This site sets an awkward chemical problem: a mostly polar strand surface, where asparagines and an aspartate sit among a few aromatic and aliphatic side chains, with carboxylates on a nearby helix and at the sheet's edge. A binder has to answer the negative charge, find something greasy to cover, and satisfy the polar groups in between. The target is a ribosomal subunit interface protein from an unclassified Oleiphilus, and the binder is a nanobody. Every structure and every binding outcome here comes from computation, not from a measurement.

Target, ribosomal subunit interface protein: MLYLNVNEKVLAYWERTIDLYYNIHLGSLVDDIESVNLFIDKQTSVQDTVYRCELDVIPANGQKISIALELENCGAAIEQIFAKARRSMLRRIRGINEPKTVAQTG

Starting nanobody: QVKLEESGGGLVQAGGSLRLSCAASGRTRLIYEMGWFRQTPGKERELVAAINPGNGDTHYADSVKGRFTISRDNAKSTVYLQMNSLKPEDTAVYYCAARDDRSDYAYWGPGTQVTVSS

Structure prediction before any mutation:
């Protein structure tokens, strides 16, 4: 299940995009995921405004995966954080660091 | 909008155990935190335990640490409070509550009475 901790204005504009990227990147992994929590905060620095996105993924078996990134483009941040979550989940599920990969380089 | 409904309250002897349930319905994916508060007559509600259903983070009042456990079942949109080693001072109305941001709890259940007899 996807949980959204995003202020009302960001949610109104980005909710469909969030659901789209959630389904694109994590939809095939739904049986391996217990829950997902997306947090989005608009941060203003001295010269720039960025969006900090935080994503927690709770696998059906295993420890929480926590991902954070900051980008000036909110849509890109949403896509990239879900894409990174997919890669992290695939590593967890498939054991991407298995010796088969090391044997290939030999 | 979120609606909360508690169950599992009742009378129990000191040293006993009780499990409370809180079912959430409506826009439950916007829930930031669900928790249990308790209140005795004439006193303010106090937080007992809370959980973020999205990431599983928990928080407990000092008075219940080691005795109470909050947990979740996201498929049922339900949180549980397992209360062990109950004491007479745990007697209160227990309220399930939820908030959709990091500010105040905005959604409340009707409450369930827990009475611990000596």
């Amino acid at each position: 299940m996807l949980y959204l901790n995003v202020n009302e204005k960001v949610l109104a504009y980005w909710e469909r995009t969030i659901d789209l990227y959630y389904n694109i990147h994590l939809g095939s992994l739904v049986d391996d995921i217990e829950s997902v929590n997306l947090f989005i905060d608009k941060q203003t620095s001295v010269q720039d405004t960025v969006y900090r996105c935080e994503l927690d993924v709770i696998p059906a078996n295993g420890q929480k995966i926590s991902i954070a990134l900051e980008l000036e483009n909110c849509g890109a941040a949403i896509e990239q954080i879900f894409a990174k979550a997919r890669r992290s989940m695939l590593r967890r599920i498939r054991g991407i660091n298995e010796p088969k990969t090391v044997a290939q380089t030999g | 909008q979120v609606k909360l409904e508690e169950s599992g309250g009742g009378l129990v002897q000191a040293g006993g155990s009780l499990r409370l349930s809180c079912a959430a319905s409506g826009r439950t994916r916007l829930i930031y935190e669900m928790g249990w508060f308790r209140q005795t007559p004439g006193k303010e509600r106090e937080l007992v335990a809370a959980i973020n259903p999205g990431n599983g983070d928990t928080h407990y009042a000092d008075s219940v640490k080691g005795r109470f456990t909050i947990s979740r079942d996201n498929a049922k949109s339900t949180v549980y409070l397992q209360m062990n080693s109950l004491k007479p001072e745990d007697t209160a109305v227990y309220y399930c509550a939820a908030r959709d941001d990091r500010s105040d709890y905005a959604y409340w259940g009707p409450g369930t009475q827990v009475t611990v007899s000596s």

Numbering runs sequentially along each chain. At the start, CDR1 brings Arg27 and Arg29 to the target's Glu15, with Arg29 also pairing with Asp19. CDR2 lies over the strands, where Asn55 hydrogen-bonds to the target's Asp56. In CDR3, Arg102 packs on the target's Phe39. Each trial below modifies the best design so far, which I'll call the parent.

Trial 1 makes two swaps: glycine 56 to arginine in CDR2 and aspartate 100 to valine in CDR3. Neither old residue has a steady contact with the target. The double variant ranks better and becomes the parent. Arg56 now forms a salt bridge with the target's Glu34, while Val100 only grazes Asn5. The backbone of the binder's Ile31 also picks up a hydrogen bond to Asn5. The new charge pair is the likeliest reason, though the two swaps aren't separated.

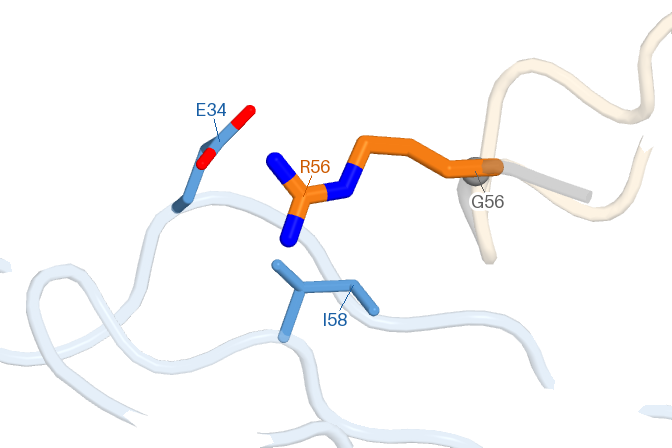
Glycine 56 to arginine, with the old side chain in gray, the new one in orange and the target's Glu34 and Ile58 in blue. These views use one predicted model apiece and draw its polar contacts as dashes; a bond that most other predictions lack is treated as absent in the text.

Trial 2 pairs tyrosine 32 to glycine in CDR1 with glycine 54 to aspartate in CDR2. Tyr32 packs on the target's Asn5, and Gly54 gives a backbone hydrogen bond to Ser35. Together the swaps rank far worse, so the parent stays. The model doesn't settle on a placement for the variant, so there are no new contacts to read. Losing the Tyr32 ring is one plausible cost, but the pair can't be untangled here.

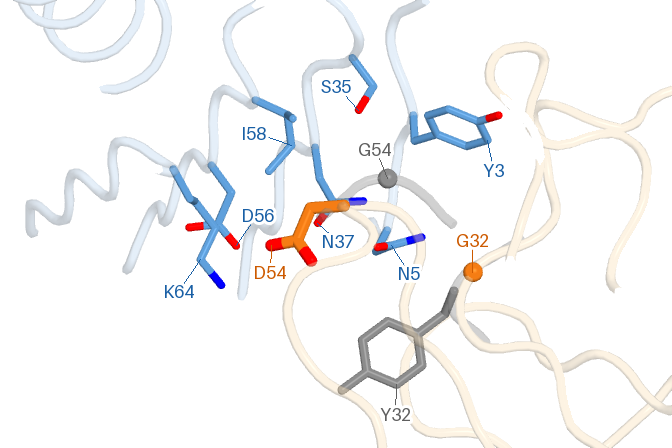
Tyrosine 32 to glycine and glycine 54 to aspartate, laid onto the parent's pose near the target's Asn5, Ser35 and Asp56.

Trial 3 changes two more CDR2 positions: asparagine 52 to serine and asparagine 55 to glutamate. Asn52 lightly touches the target's Asn5 and Asn37; Asn55 packs on Asp56 and hydrogen-bonds to it. The variant is predicted to be harmful, and the parent is kept. Its pose is too uncertain to give contacts, but a glutamate placed near Asp56 probably meets like charge.

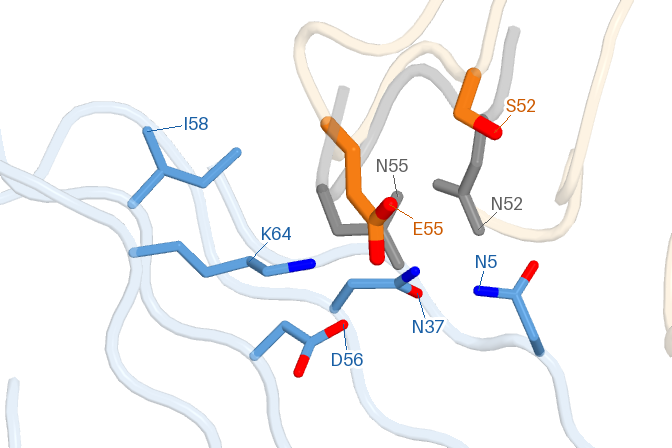
Asparagine 52 to serine and asparagine 55 to glutamate, with the target's Asn5, Asn37, Asp56, Ile58 and Lys64.

Trial 4 combines arginine 27 to tyrosine in CDR1 with aspartate 57 to glycine in CDR2. Arg27 forms a salt bridge with the target's Glu15. Asp57 has one with Lys64 but also sits close to Asp56, which carries the same charge as it does. This pair is expected to be a much weaker binder, and the parent stands. No reliable pose comes back. Both swaps remove a charged partner, and the loss of Arg27's positive charge near Glu15 may matter most, though the trial can't prove it.

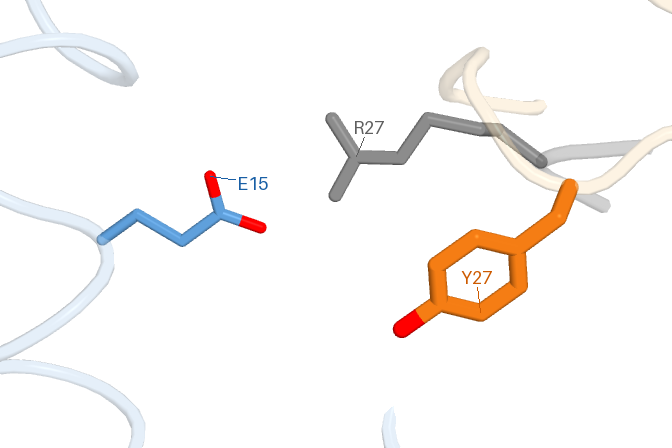
Arginine 27 to tyrosine, laid onto the parent's pose beside the target's Glu15.

Trial 5 is a single swap, proline 53 to tyrosine, in CDR2. The proline packs on the target's Tyr3. The change is predicted to diminish binding by a large margin, and the parent is unchanged. The model gives no dependable placement for the new ring; a side chain this much larger may simply not fit where the compact proline does.

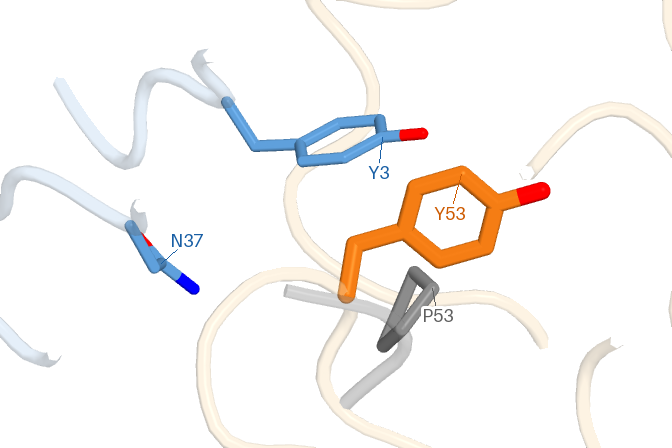
Proline 53 to tyrosine, with the target's Tyr3 and Asn37.

Trial 6 takes aspartate 101 to asparagine in CDR3. The aspartate has no steady contact with the target. The swap is predicted to be harmless, about level with the parent, and isn't carried forward. Asn101's side chain gains a hydrogen bond to the backbone of the target's Val6, and the binder's Leu30 now packs on Leu4, but Ile31's backbone hydrogen bond to Asn5 disappears. Those gains and losses may roughly cancel.

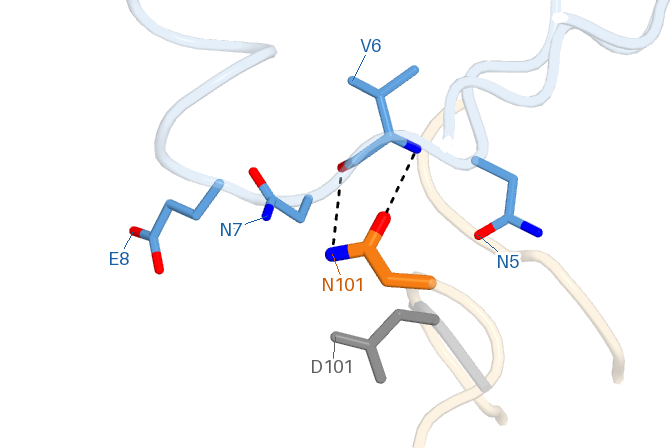
Aspartate 101 to asparagine, with the target's Asn5, Val6, Asn7 and Glu8.

Trial 7 turns arginine 29 to valine in CDR1. The arginine packs on the target's Leu4, shares a backbone-to-backbone hydrogen bond with it, and forms salt bridges with Glu15 and Asp19. The variant ranks worse, leaving the parent in place. Its pose is uncertain, but valine has no charge to offer those two acids, which is the probable cost.

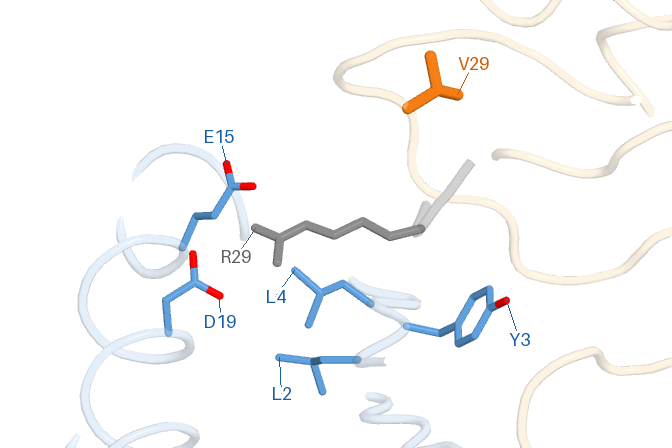
Arginine 29 to valine, laid onto the parent's pose near the target's Leu4, Glu15 and Asp19.

Trial 8 tries valine 100 to isoleucine in CDR3. The valine makes only slight contact with the target's Asn5. The result is neutral, with no predicted gain or loss to speak of, and the parent keeps its valine. Ile100 has no steady contact at all. Trading one small greasy side chain for another probably changes little at a spot that hardly meets the target.

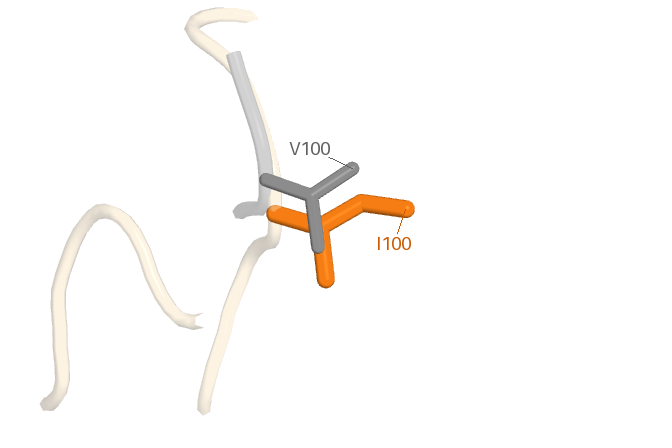
Valine 100 to isoleucine, where no target residue is close enough to be drawn.

Trial 9 returns to CDR2 with asparagine 52 to tyrosine. The asparagine sits lightly against the target's Asn5 and Asn37. The swap is predicted to be harmful, so the parent remains. The new pose isn't trustworthy enough to interpret in detail, though the much bulkier tyrosine may crowd this spot.

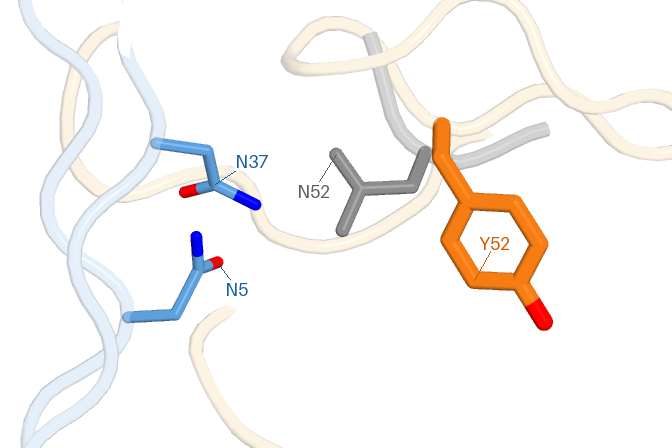
Asparagine 52 to tyrosine, with the target's Asn5 and Asn37.

Trial 10 replaces isoleucine 31 with tyrosine in CDR1. The isoleucine's listed contact is a hydrogen bond from its backbone to the target's Asn5. The variant ranks far worse, and the parent holds. Because that contact doesn't depend on the side chain, and the new pose is unclear, the contacts don't explain the size of the drop.

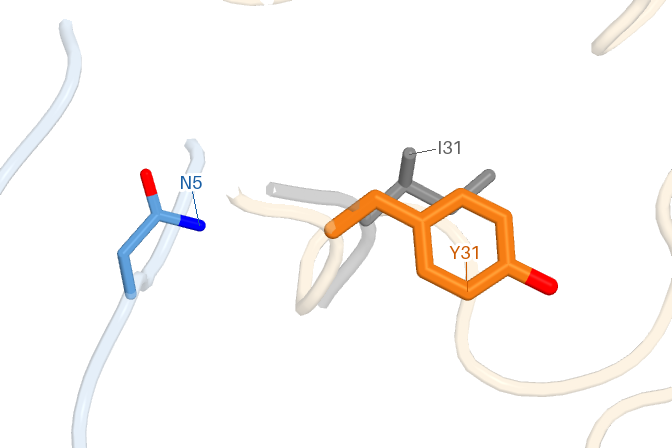
Isoleucine 31 to tyrosine, with the target's Asn5.

Trial 11 swaps tyrosine 32 to glutamine in CDR1. The tyrosine packs on the target's Asn5. This one is level with the parent, which isn't replaced. Gln32 still packs on Asn5, and Leu30 adds packing on Leu4. A polar side chain of reasonable length seems able to stand in for the ring against a polar neighbor.

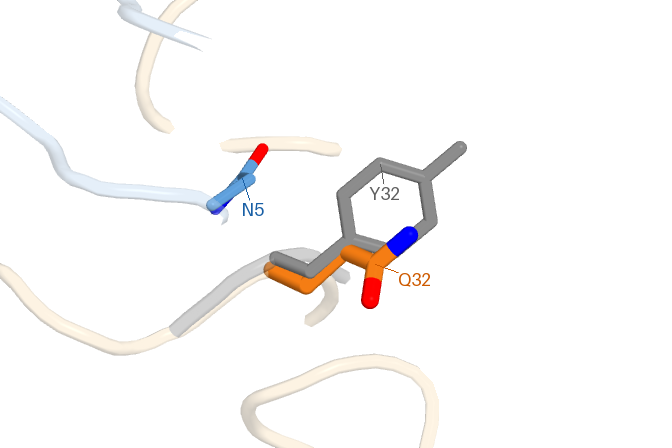
Tyrosine 32 to glutamine, with the target's Asn5.

Trial 12 puts leucine in place of glycine 54 in CDR2. The glycine's backbone hydrogen-bonds to the target's Ser35. The swap is expected to give a far weaker binder, and the parent stays. There is no clear pose to inspect. A likely reason is size: a side chain here may get in the way of the close backbone approach.

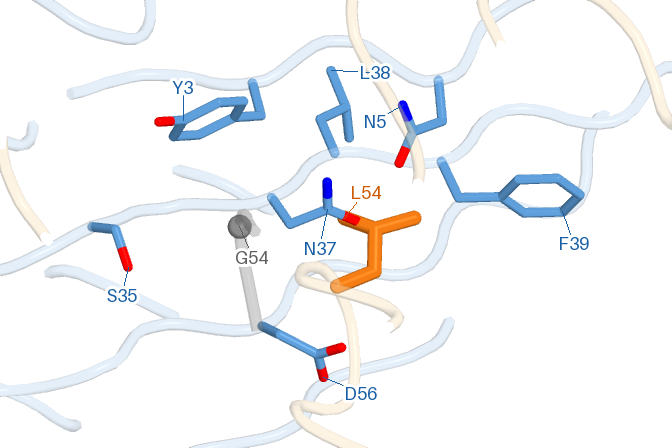
Glycine 54 to leucine, laid onto the parent's pose near the target's Ser35, Asn37 and Phe39.

Trial 13 takes asparagine 55 to tyrosine in CDR2. The asparagine packs on and hydrogen-bonds to the target's Asp56. The swap is predicted to boost binding, and it becomes the new parent. Tyr55 keeps the hydrogen bond to Asp56 and packs on Asn37, Asp56, Ile58 and Lys64. Gly54 gains a backbone hydrogen bond to Asn37, and Arg56's side chain gains one to the backbone of Pro59. There are losses too: Ile31's backbone bond to Asn5, Asp57's salt bridge with Lys64, and Arg72's hydrogen bond to Ser35. The broad aromatic surface, still carrying a polar hydroxyl, probably outweighs them.

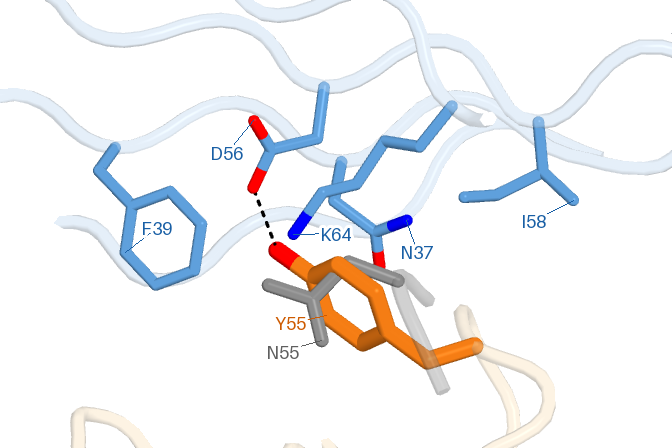
Asparagine 55 to tyrosine, with the target's Asn37, Phe39, Asp56, Ile58 and Lys64.

Trial 14 makes two swaps, arginine 27 to lysine and arginine 56 to leucine. Arg27 pairs with the target's Glu15. Arg56 pairs with Glu34, packs on Ile58, and reaches the backbone of Pro59 and Gly62 with its side chain. The double variant ranks far worse, so the parent survives. Lys27 makes only marginal contact with Glu15, and Leu56 packs on Glu34 without pairing with it. Arg72 gains a hydrogen bond to Tyr3, but Arg102 loses a salt bridge with Glu54. Weakened charge pairing fits the result, with the blame shared between the swaps.

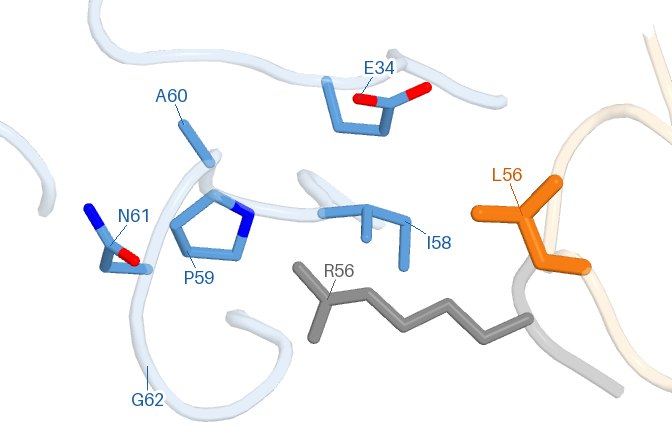
Arginine 56 to leucine, with the target's Glu34, Ile58, Pro59 and Gly62.

Trial 15 repeats aspartate 101 to asparagine, now alongside Tyr55. In this parent the aspartate just brushes the target's Asn5. This time the swap is predicted to be helpful and is carried forward. Asn101 packs on Asn5, hydrogen-bonds to it through its backbone, and reaches the backbone of Val6 with its side chain. A neutral amide probably suits these polar neighbors better than a carboxylate, and here no loss elsewhere offsets the gain.

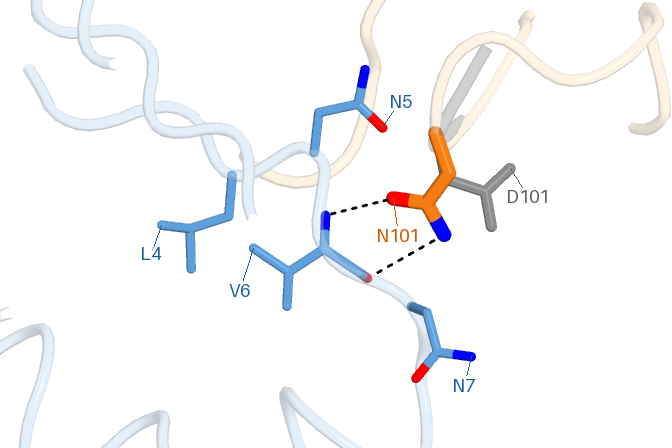
Aspartate 101 to asparagine in the Tyr55 parent, with the target's Leu4, Asn5, Val6 and Asn7.

Trial 16 cuts two side chains down: tyrosine 55 to serine and arginine 102 to serine. Tyr55 packs on the target's Asn37, Phe39, Asp56, Ile58 and Lys64 and hydrogen-bonds to Asp56; Arg102 packs on Phe39. The variant is predicted to be severely harmful, and the parent stays. Neither serine has a steady contact, and packing by Tyr32 on Phe39 and by Asn101 on Asn5 goes as well. Lost contact surface is the natural reading, without saying which swap costs more.

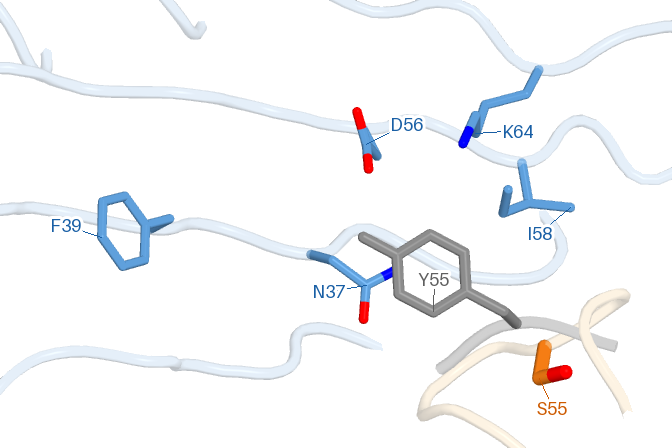
Tyrosine 55 to serine, with the target's Asn37, Phe39, Asp56, Ile58 and Lys64.

Trial 17 joins tyrosine 32 to threonine with arginine 56 to tryptophan. Tyr32 now packs on the target's Phe39, and Arg56 pairs with Glu34. The pair ranks far worse, and the parent is retained. Thr32 packs on Asn5 instead, and Trp56 lies against Glu34. Arg72's salt bridge with Glu34 and Tyr55's packing on Ile58 are also lost. Tryptophan can't replace arginine's charge beside an acid, though the threonine may contribute to the drop.

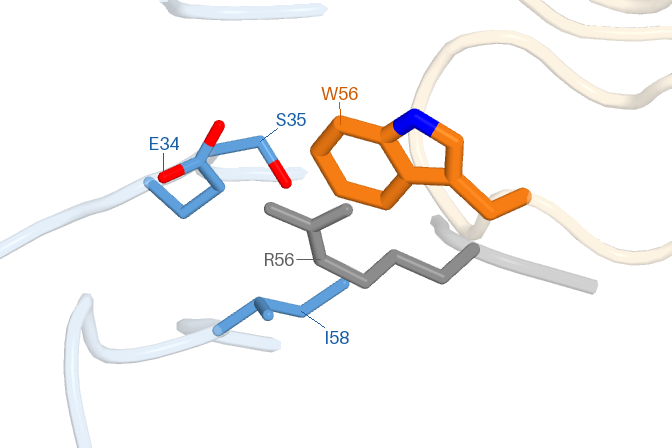
Arginine 56 to tryptophan, with the target's Glu34, Ser35 and Ile58.

Trial 18 changes arginine 29 to tyrosine. The arginine still has its backbone bond to and packing on the target's Leu4, plus salt bridges with Glu15 and Asp19. The swap is predicted to diminish binding greatly, and the parent stands. Tyr29 keeps both Leu4 contacts and hydrogen-bonds to Glu15, but neither salt bridge remains. That points to the positive charge as what this position supplies.

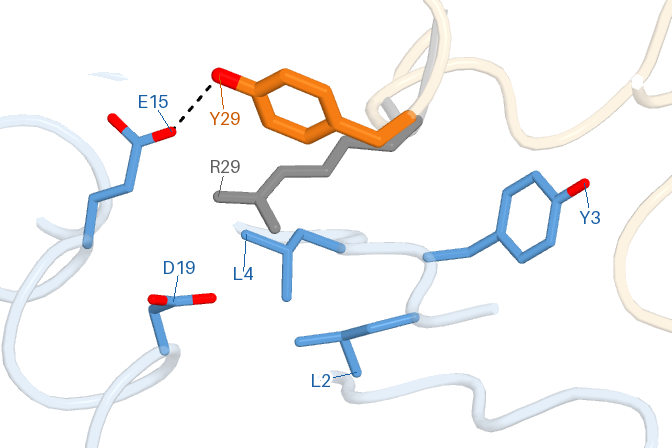
Arginine 29 to tyrosine, with the target's Leu4, Glu15 and Asp19.

The best design overall is therefore the one from trial 15. It differs from the start by Tyr55, Arg56, Val100 and Asn101, and it ranks far better, with a confidently modelled interface.

Final nanobody: QVKLEESGGGLVQAGGSLRLSCAASGRTRLIYEMGWFRQTPGKERELVAAINPGYRDTHYADSVKGRFTISRDNAKSTVYLQMNSLKPEDTAVYYCAARVNRSDYAYWGPGTQVTVSS

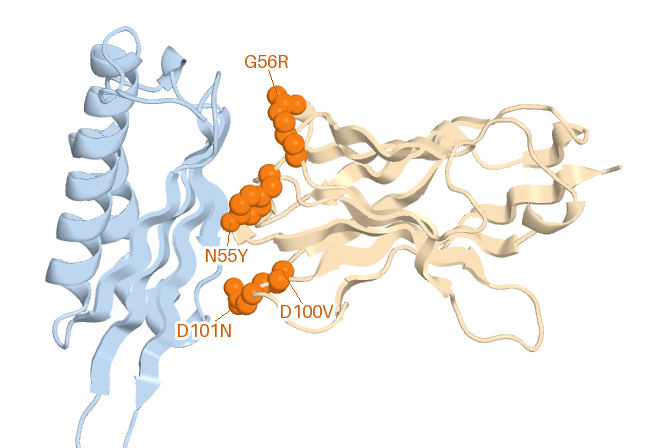
The whole final complex, target in pale blue and binder in pale orange, with the side chains that differ from the start as orange spheres.

So what does this target want from a binder? The predictions favor positive charge facing its acids. Position 29 should be arginine, since both neutral replacements lose ground. Arginine also looks right at 27 for Glu15 and at 56 for Glu34, but every test there came with a second swap. Position 55 favors tyrosine, which covers the mixed strand surface and still bonds to Asp56; glutamate and serine fare poorly there, though each arrived with a partner swap.

Keep glycine at 54, where leucine alone is badly predicted, and keep proline at 53 and isoleucine at 31 rather than tyrosine. Asparagine at 52 is also safer than tyrosine. Position 101 favors asparagine, but its benefit appears only once Tyr55 is present, so a neutral swap can be worth retrying in a new context. Position 32 accepts glutamine in the earlier background, while glycine and threonine appear only in failing pairs. Position 100 is indifferent between valine and isoleucine. Arg102 is worth keeping for Phe39, with the caveat that it was never tested alone. Above all, avoid giving up arginines that face acids, and avoid adding bulk where the loop sits close.